Designing a Minibinder for a YgjP-like Metallopeptidase Domain

The most distinctive residue of this site is a phenylalanine held in a loop, between a leucine and a threonine. Its broad, uncharged ring favors nonpolar company. Around it lie a lysine and other charged residues, so a binder must offer both greasy and polar side chains. The target is the YgjP-like metallopeptidase domain-containing protein from Candidatus Shapirobacteria, and the binder is a minibinder of 65 residues.

Target sequence: MEKFKVVVLKSENILGWRLKIVDNKTVEIRAGLFTDWRKVIKEKKDWIEKRLKKMPEIKKINELDKLVILGEEYKVNITMGKNDSLNIFEDKKEIYVRSKRLTEKYLKKLIDKKMRPMALKIIREEVNRLAATHKIRVGSIKIKNQKTRFGSCSSRGNLNFNWQIILFPNDKFEHVILHELTHILVKNHSRGFWEKLKEMDSNCVQNNRWLKREGAKKFIV

Starting binder sequence: QTDPNSALGRLFDSLIAEALRIARSDLSEEEAGEAVEEFQDYLGALLTPEQMEQLKEYARRKAAQ

Backbone model:
């Protein structure tokens, strides 16, 4: 019924209440034990809605309702709860995020933390599959927090990826992996590098262009 | 005005004491929100709306003393 979320806290003044606008969709009420906080919210609805409209309309992580993982769309359900959790139901194409706090900073950290193990499994499986196909020996495979690069390759063949590359369409995701695998064979971006990468990815030019223009726009954290 | 020596006055005194104990407790923010909701549900089951207003007035007068 309410257009906004209400967070209830206790007040040491058993007869008092205090409202705080947290963001453009959330009001906090610190309510005394004898204060009917639902009645206060109902009576103050117009005031609350006017104040919420004055908050900047910045798309927030708590408004995330869909996420694409390897080309498959998942419905995202974010709720407040006692414990932090993130569960992916592949058969239903649903993601359930339960969080102790719905602030942008907290939610981004929670999602980043909970997604990394699942993303690493996906990335490792695809790296190993592609490496076997192209007969490339790979060192370690790790997740790094890199905003300006999607992946990297060390001189010893150790690979690092931003976990959020799993949010790309499948062919773009695979292109990032093939790009780093090619670095094991050819260290610089010479003509030989691009020739080798094109052998492994027939849409190399289009995929590389998409990554430059669109890749970082897919990141949620 | 509710007589503090009446049965209703004694009930109100006990409710005020319990509310103060909860209000002053060292609860997490989540636990505090749950405590507010649970206690208010309890009051709603225990008291009529008229008695709830009487409790609030009784509590105000005690605080003014």
């Amino acid at each position: 019924m309410e257009k906004f979320k209400v967070v209830v806290l206790k007040s040491e003044n058993i007869l008092g209440w205090r409202l705080k606008i947290v963001d453009n969709k959330t009001v906090e009420i610190r309510a005394g034990l004898f204060t009917d906080w639902r009645k206060v919210i109902k009576e103050k609805k117009d005031w609350i809605e006017k104040r919420l409209k004055k908050m900047p309309e910045i798309k927030k992580i708590n408004e995330l309702d869909k996420l694409v993982i390897l080309g498959e769309e998942y419905k995202v359900n974010i709720t407040m709860g006692k414990n932090d959790s993130l569960n992916i139901f592949e058969d239903k194409k649903e993601i359930y995020v339960r969080s102790k706090r719905l602030t942008e900073k907290y939610l981004k950290k929670l999602i980043d933390k909970k997604m990394r193990p699942m993303a690493l499994k996906i990335i490792r499986e695809e790296v190993n599959r592609l490496a076997a196909t192209h007969k490339i020996r790979v060192g370690s495979i790790k997740i790094k927090n890199q905003k300006t690069r999607f992946g990297s390759c060390s001189s010893r063949g150790n690979l690092n990826f931003n976990w959020q590359i799993i949010l790309f369409p499948n062919d773009k995701f695979e292109h990032v992996i093939l790009h780093e695998l090619t670095h094991i064979l050819v260290k610089n971006h010479s003509r030989g590098f691009w020739e080798k990468l094109k052998e492994m990815d027939s849409n190399c030019v289009q995929n590389n262009r998409w990554l430059k223009r669109e890749g970082a726009k897919k990141f949620i954290v | 005005q509710t007589d503090p020596n009446s049965a209703l006055g004694r009930l109100f005194d006990s409710l005020i004491a319990e509310a103060l104990r909860i209000a002053r407790s060292d609860l997490s923010e989540e636990e505090a929100g749950e405590a507010v909701e649970e206690f208010q549900d309890y009051l709603g089951a225990l008291l009529t709306p008229e008695q709830m207003e009487q409790l609030k007035e009784y509590a105000r007068r005690k605080a003014a003393q």

In the target's numbering the phenylalanine is Phe34, flanked by Leu33 and Thr35. Strands supply Val8, Leu9, Lys10, Glu28 and Arg30, another loop supplies Glu12, Ile14 and Leu15, and a helix supplies Trp37 and Arg38. Every structure and every outcome described here is computed; nothing has been measured at the bench. The starting binder is the first reference, and the prediction does not settle on a reliable placement for it, so the contacts of its residues are unknown.

The first variant is V36I, in the binder's second helix. The mutation lengthens a nonpolar side chain whose partners in the reference cannot be assigned. The variant is predicted to be an impaired binder, and the starting design stays the reference. Ile36 has no dependable placement either, so the contacts offer no explanation.

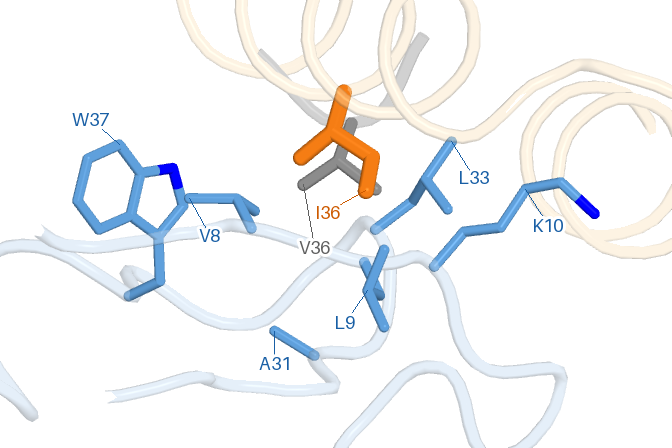
Close-up of V36I, with the old side chain in gray, the new one in orange and target residues Val8, Leu9, Lys10, Ala31, Leu33 and Trp37 in blue. These views use one predicted model apiece and draw its polar contacts as dashes; the discussion ignores those that don't recur across predictions.

The next variant is A19S/L20I/L27I/E37N. Positions 19 and 20 lie in the binder's first helix, 27 in the loop after it and 37 in the second helix; none has a known contact in the reference. The variant's affinity for the target is predicted to be maintained, and the reference is unchanged. In the modelled complex, binder Ser19 rests against target Leu33 and Phe34, Ile20 just reaches Ile14, Ile27 lies against Lys10, and Asn37 hydrogen-bonds to Trp37. These contacts bring no predicted gain, for reasons they do not reveal.

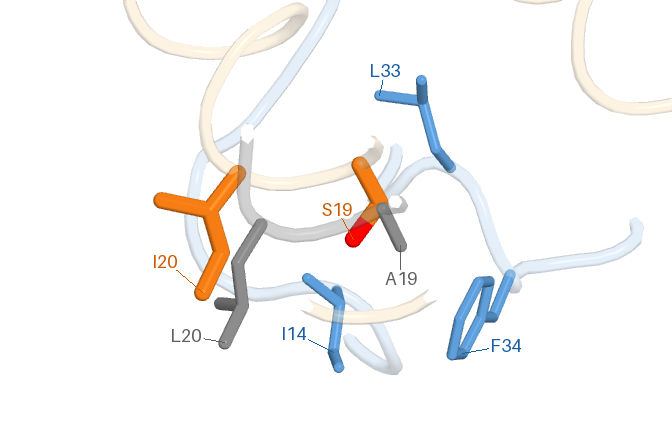
Close-up of A19S and L20I, with target residues Ile14, Leu33 and Phe34.

K56T changes the binder's third helix, replacing a long, positively charged side chain with a short, neutral one. What Lys56 touches in the reference is unresolved. The variant's engagement with the target likely fades, so the starting design remains the reference. Thr56 has no reliable contacts; the loss of reach and charge may matter, but this is only an inference.

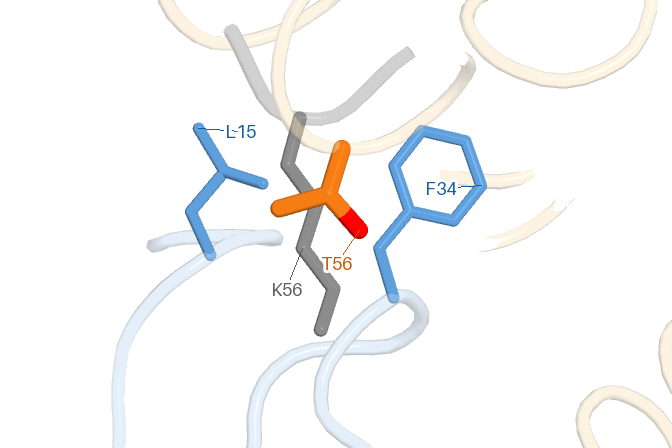
Close-up of K56T, with target residues Leu15 and Phe34.

K56R alters the same position but keeps the positive charge, again from a lysine with no assigned partner. The variant is predicted to be an equivalent binder, and the reference stands. Arg56 now has a modelled role: it lies along target Leu15 and its side chain hydrogen-bonds to the backbone of Phe34. A long side chain that keeps its charge appears to suit this position.

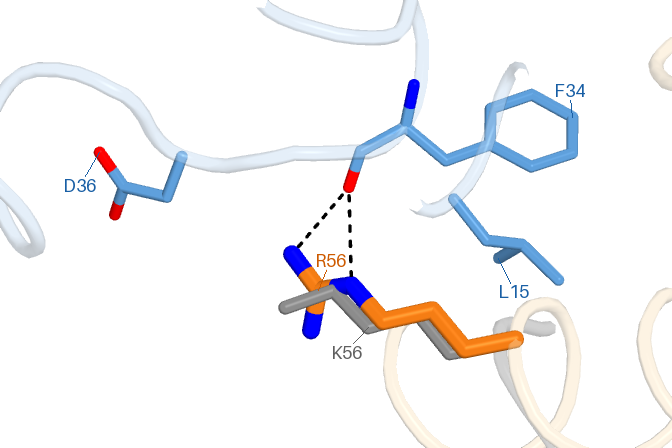
Close-up of K56R, with target residues Leu15, Phe34 and Asp36.

The variant I16P/E37R/L43W/K56Q spans all three binder helices: position 16 in the first, 37 and 43 in the second, 56 in the third. None of the old residues has a known contact. The variant's affinity for the target is predicted to decrease, and the reference does not change. No new contact can be assigned. Proline commonly disrupts helices, so I16P is a plausible contributor, but the mutations were made together and cannot be separated.

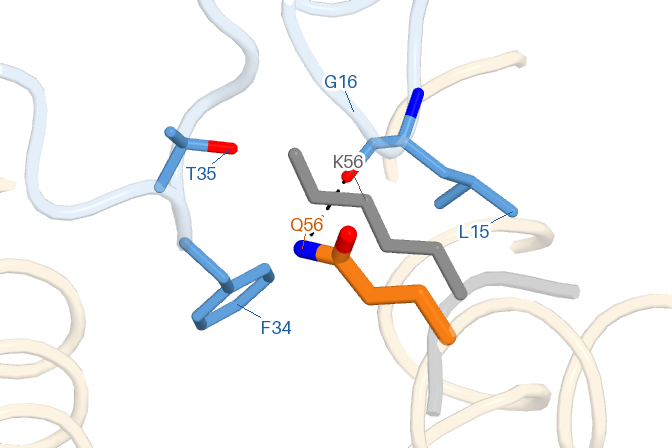
Close-up of K56Q, with the old binder laid onto the new pose and target residues Leu15, Gly16, Phe34 and Thr35.

E29R reverses a charge in the binder's second helix, where Glu29 has no defined partner in the reference. The variant's engagement with the target likely intensifies, and it becomes the new reference. Arg29 is modelled against target Leu9 and in a salt bridge with Glu28. The likely reason is charge: arginine attracts the target's glutamate, whereas the former glutamate would have repelled it.

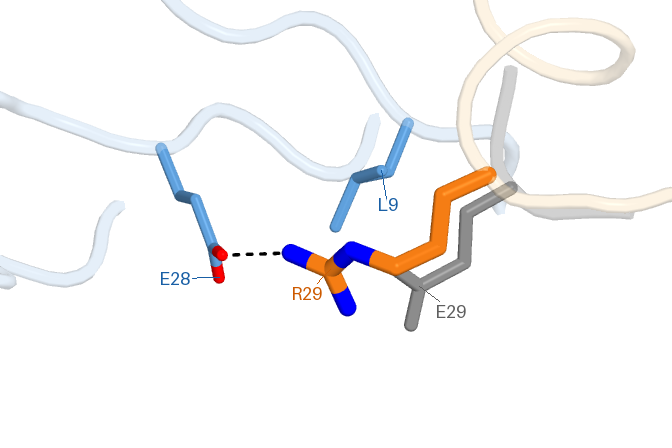
Close-up of E29R, with target residues Leu9 and Glu28.

A32S adds a hydroxyl group in the second helix, at a position where binder Ala32 lies against target Lys10. The variant is predicted to be a much improved binder, and it replaces the reference. Ser32 now touches Leu9, and its side chain hydrogen-bonds to the backbone of Lys10. Elsewhere, binder Gln40 gains a hydrogen bond to the backbone of Leu33, and Lys56 comes to rest on Phe34. A small polar side chain probably helps by satisfying the strand's backbone, which alanine's side chain cannot do.

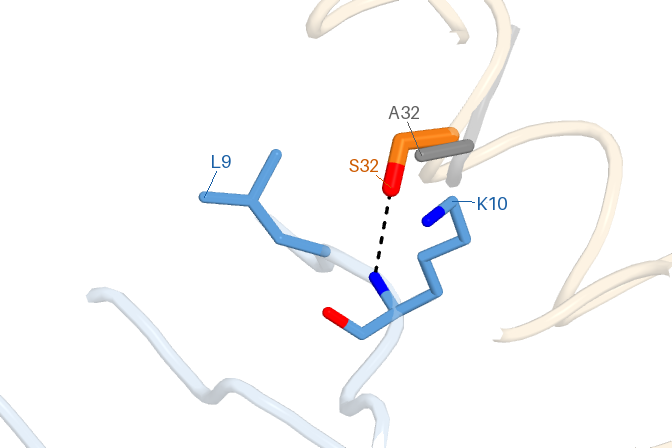
Close-up of A32S, with target residues Leu9 and Lys10.

The variant G33T/E34R/E37L/K56R works from this improved design. Binder Gly33 only grazes target Val8, Glu34 has no steady contact, Glu37 lies against Trp37 and forms a salt bridge with Arg38, and Lys56 lies on Leu15 and Phe34. The variant's affinity for the target is predicted to increase, and all four mutations are carried forward. Thr33 hydrogen-bonds through its side chain to the backbone of Val8, while Arg34 still has no steady contact. Leu37 keeps Trp37 but gives up the salt bridge; Arg56 keeps Leu15 and hydrogen-bonds to the backbone of Phe34. Gln40 gains a hydrogen bond to Trp37, and Ser32 no longer touches Leu9. The new polar contacts may outweigh the lost salt bridge, though no single mutation can be credited.

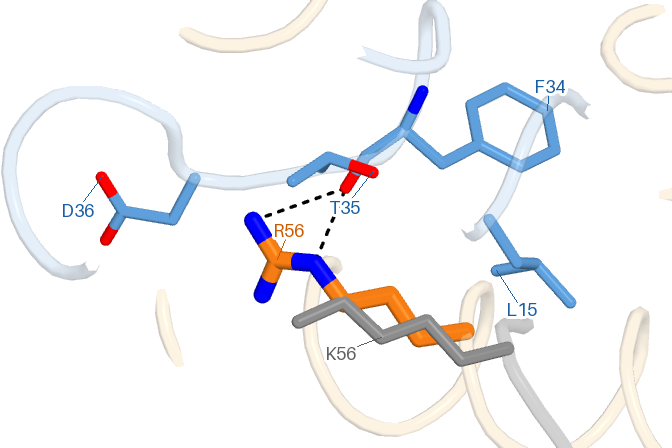
Close-up of K56R, with target residues Leu15, Phe34, Thr35 and Asp36.

A23Y places a large aromatic ring in the first helix. In the reference, binder Ala23 touches target Glu12, and its backbone hydrogen-bonds to Lys10. The variant's engagement with the target likely fades badly, and the reference is retained. Tyr23 keeps the backbone hydrogen bond, touches Ser11 and Glu12, and adds a hydrogen bond to Glu12. Ser32 regains Leu9, but Leu20 loses Ile14. The contacts listed do not account for so large a drop; the extra bulk may be poorly accommodated.

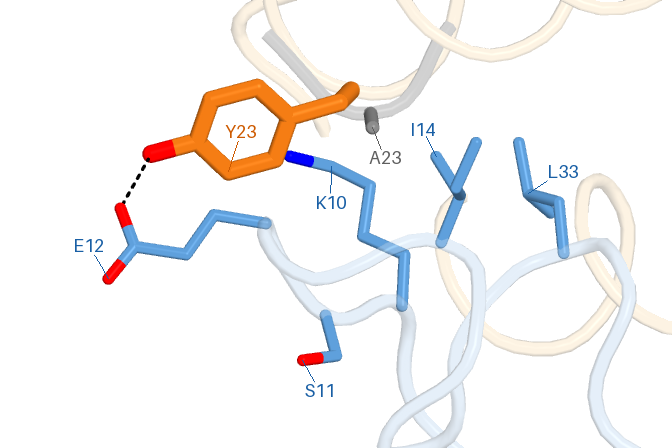
Close-up of A23Y, with target residues Lys10, Ser11, Glu12, Ile14 and Leu33.

The variant A19D/A23E/V36F/L37M changes two positions in each of the first two helices. Binder Ala19 lies against target Leu33 and Phe34, Ala23 against Glu12 with its backbone bonded to Lys10, Val36 against Val8 and Lys10, and Leu37 against Trp37. The variant is predicted to be a severely impaired binder, and the reference is kept. None of the new side chains has a reliable placement. A19D puts a charge where a nonpolar residue met nonpolar partners, a likely handicap, but the separate effects are unknown.

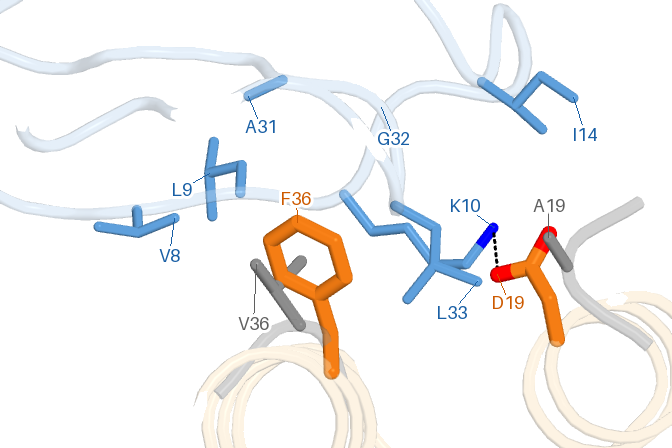
Close-up of V36F and A19D, with target residues Val8, Leu9, Lys10, Ile14, Ala31, Gly32 and Leu33.

V36I now returns in the improved background, where binder Val36 lies against target Val8 and Lys10. The variant's affinity for the target is predicted to be maintained, and the reference stays in place. Ile36 keeps both partners and reaches Ala31 and Leu33, while Ala19 gains Ile14. In exchange, Gln40 loses its hydrogen bond to the backbone of Gly32, and Ala59 loses Leu15. The slightly larger side chain probably gains about as much contact as is lost elsewhere.

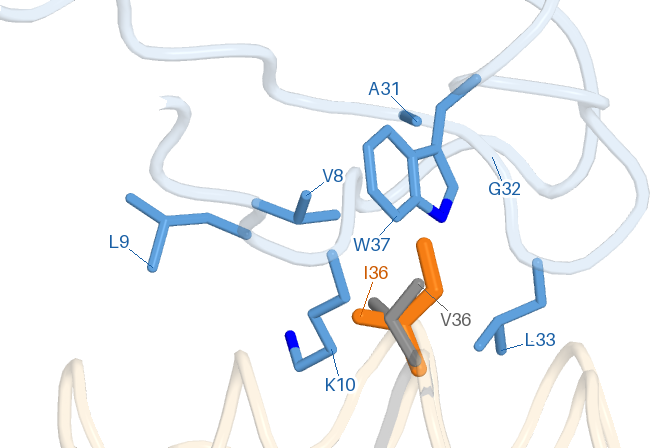
Close-up of V36I in the later design, with target residues Val8, Leu9, Lys10, Ala31, Gly32, Leu33 and Trp37.

The variant A19F/Q40N/A59S/R60E touches every helix. Binder Ala19 meets target Leu33 and Phe34; Gln40 hydrogen-bonds to Trp37 and to the backbones of Gly32, Leu33 and Thr35; Ala59 meets Leu15 and Phe34; Arg60 meets Leu15. The variant's engagement with the target likely fades severely, so the reference is unchanged. No replacement has a dependable contact. Asparagine is shorter than glutamine and may not reach the same partners, but the mutations cannot be told apart.

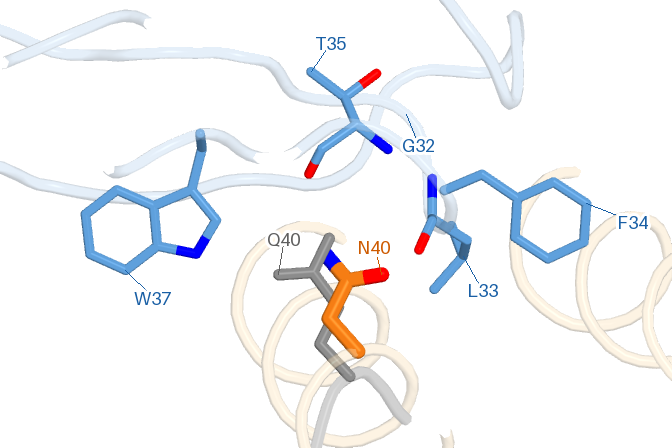
Close-up of Q40N, with the variant laid onto the earlier design's pose and target residues Gly32, Leu33, Phe34, Thr35 and Trp37.

R60F swaps a charged side chain for an aromatic one in the third helix, where binder Arg60 lies against target Leu15. The variant is predicted to be an equivalent binder, and the reference remains. Phe60 still lies against Leu15. Contact with this nonpolar residue apparently does not depend on the arginine's charge.

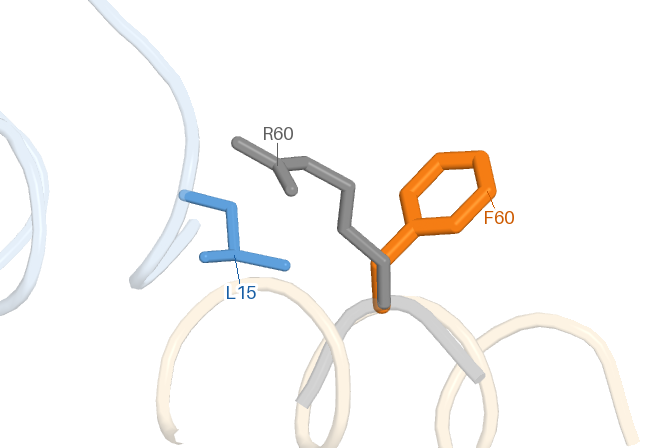
Close-up of R60F, with target residue Leu15.

L55F enlarges a nonpolar side chain in the third helix, where binder Leu55 lies against target Phe34. The variant's affinity for the target is predicted to decrease greatly, and the reference is kept. Phe55 still touches Phe34, but Met52 loses that residue, Arg56 loses Leu15, and Gln40 loses its hydrogen bond to the backbone of Gly32. The larger ring probably displaces its neighbors.

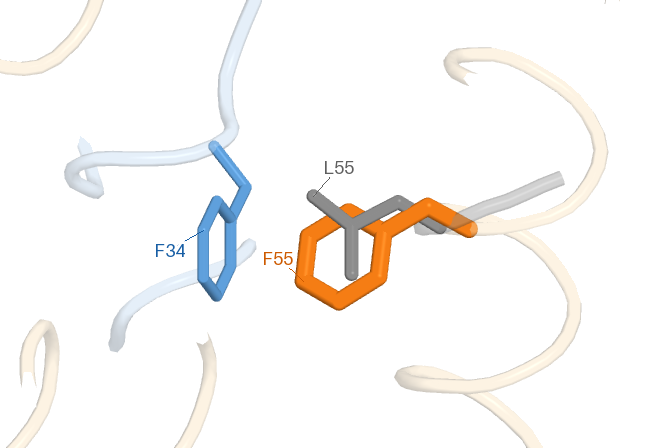
Close-up of L55F, with target residue Phe34.

The variant R29F/S32D/F39W/R60W changes three positions in the second helix and one in the third. Binder Arg29 touches target Leu9 and pairs with Glu28, though it also sits near the like-charged Arg30. Ser32 hydrogen-bonds to the backbone of Lys10, Phe39 lies against Leu33 and Phe34, and Arg60 against Leu15. The variant's engagement with the target likely fades sharply, and the reference is not replaced. Phe29 keeps Leu9 without the salt bridge. Asp32 touches Leu9 and Lys10 and forms salt bridges with Lys10 and Arg30; Trp39 keeps its partners and adds a hydrogen bond to the backbone of Leu33; Trp60 keeps Leu15. The contacts do not explain the size of the drop.

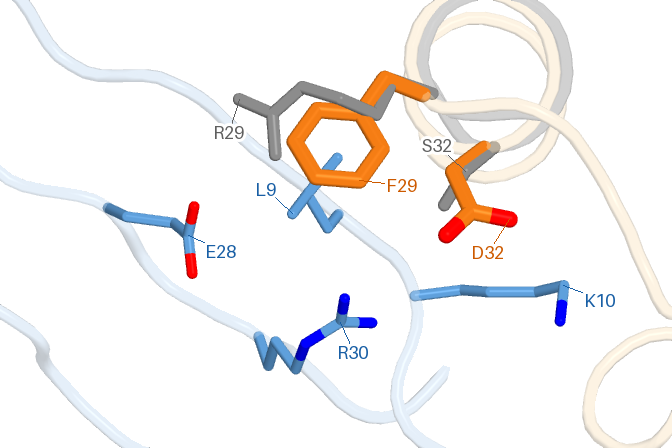
Close-up of R29F and S32D, with the old binder laid onto the new pose and target residues Leu9, Lys10, Glu28 and Arg30.

The best design overall is therefore the one carrying E29R/A32S/G33T/E34R/E37L/K56R, predicted to bind far better than the starting binder and with a confidently modelled interface.

Final binder sequence: QTDPNSALGRLFDSLIAEALRIARSDLSREESTRAVLEFQDYLGALLTPEQMEQLREYARRKAAQ

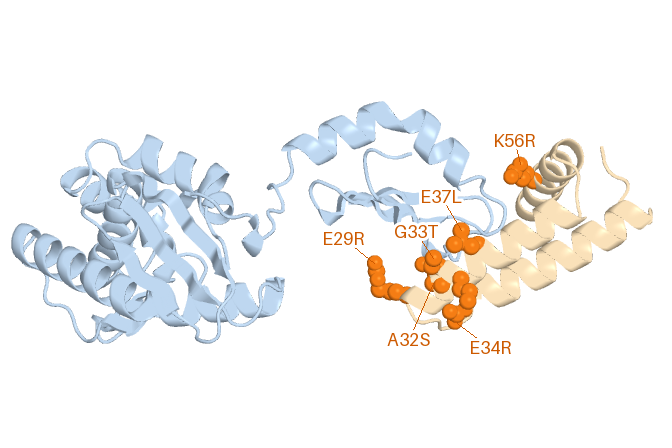
The whole final complex, with the target in pale blue, the binder in pale orange and the side chains that differ from the start as orange spheres.

The predictions favor a nonpolar surface around target Phe34, built from binder Ile16, Ala19, Phe39, Leu43, Met52, Leu55 and Ala59. Leucine suits position 55, where phenylalanine alone is costly. Small residues suit position 19; aspartate and phenylalanine appear there only in failed combinations.

Along the target's strands, the predictions favor arginine at position 29 to meet Glu28, serine at 32 for the backbone of Lys10, and a medium-sized nonpolar residue at 36. Valine and isoleucine perform alike at 36 in the improved design, though isoleucine ranks worse in the starting one. Threonine at 33 and leucine at 37 belong to a favorable combination, so their separate value is unproven. Alanine is favored at 23, where tyrosine alone is very damaging.

Near target Leu15 and the Phe34 backbone, a long, positively charged residue is favored at 56, while threonine is not. Position 60 accepts arginine or phenylalanine. Glutamine at 40 ties the binder to the loop and to Trp37, and is best left alone until asparagine is tested by itself. The main things to avoid are added bulk at 23 and 55 and, more tentatively, a negative charge at 19.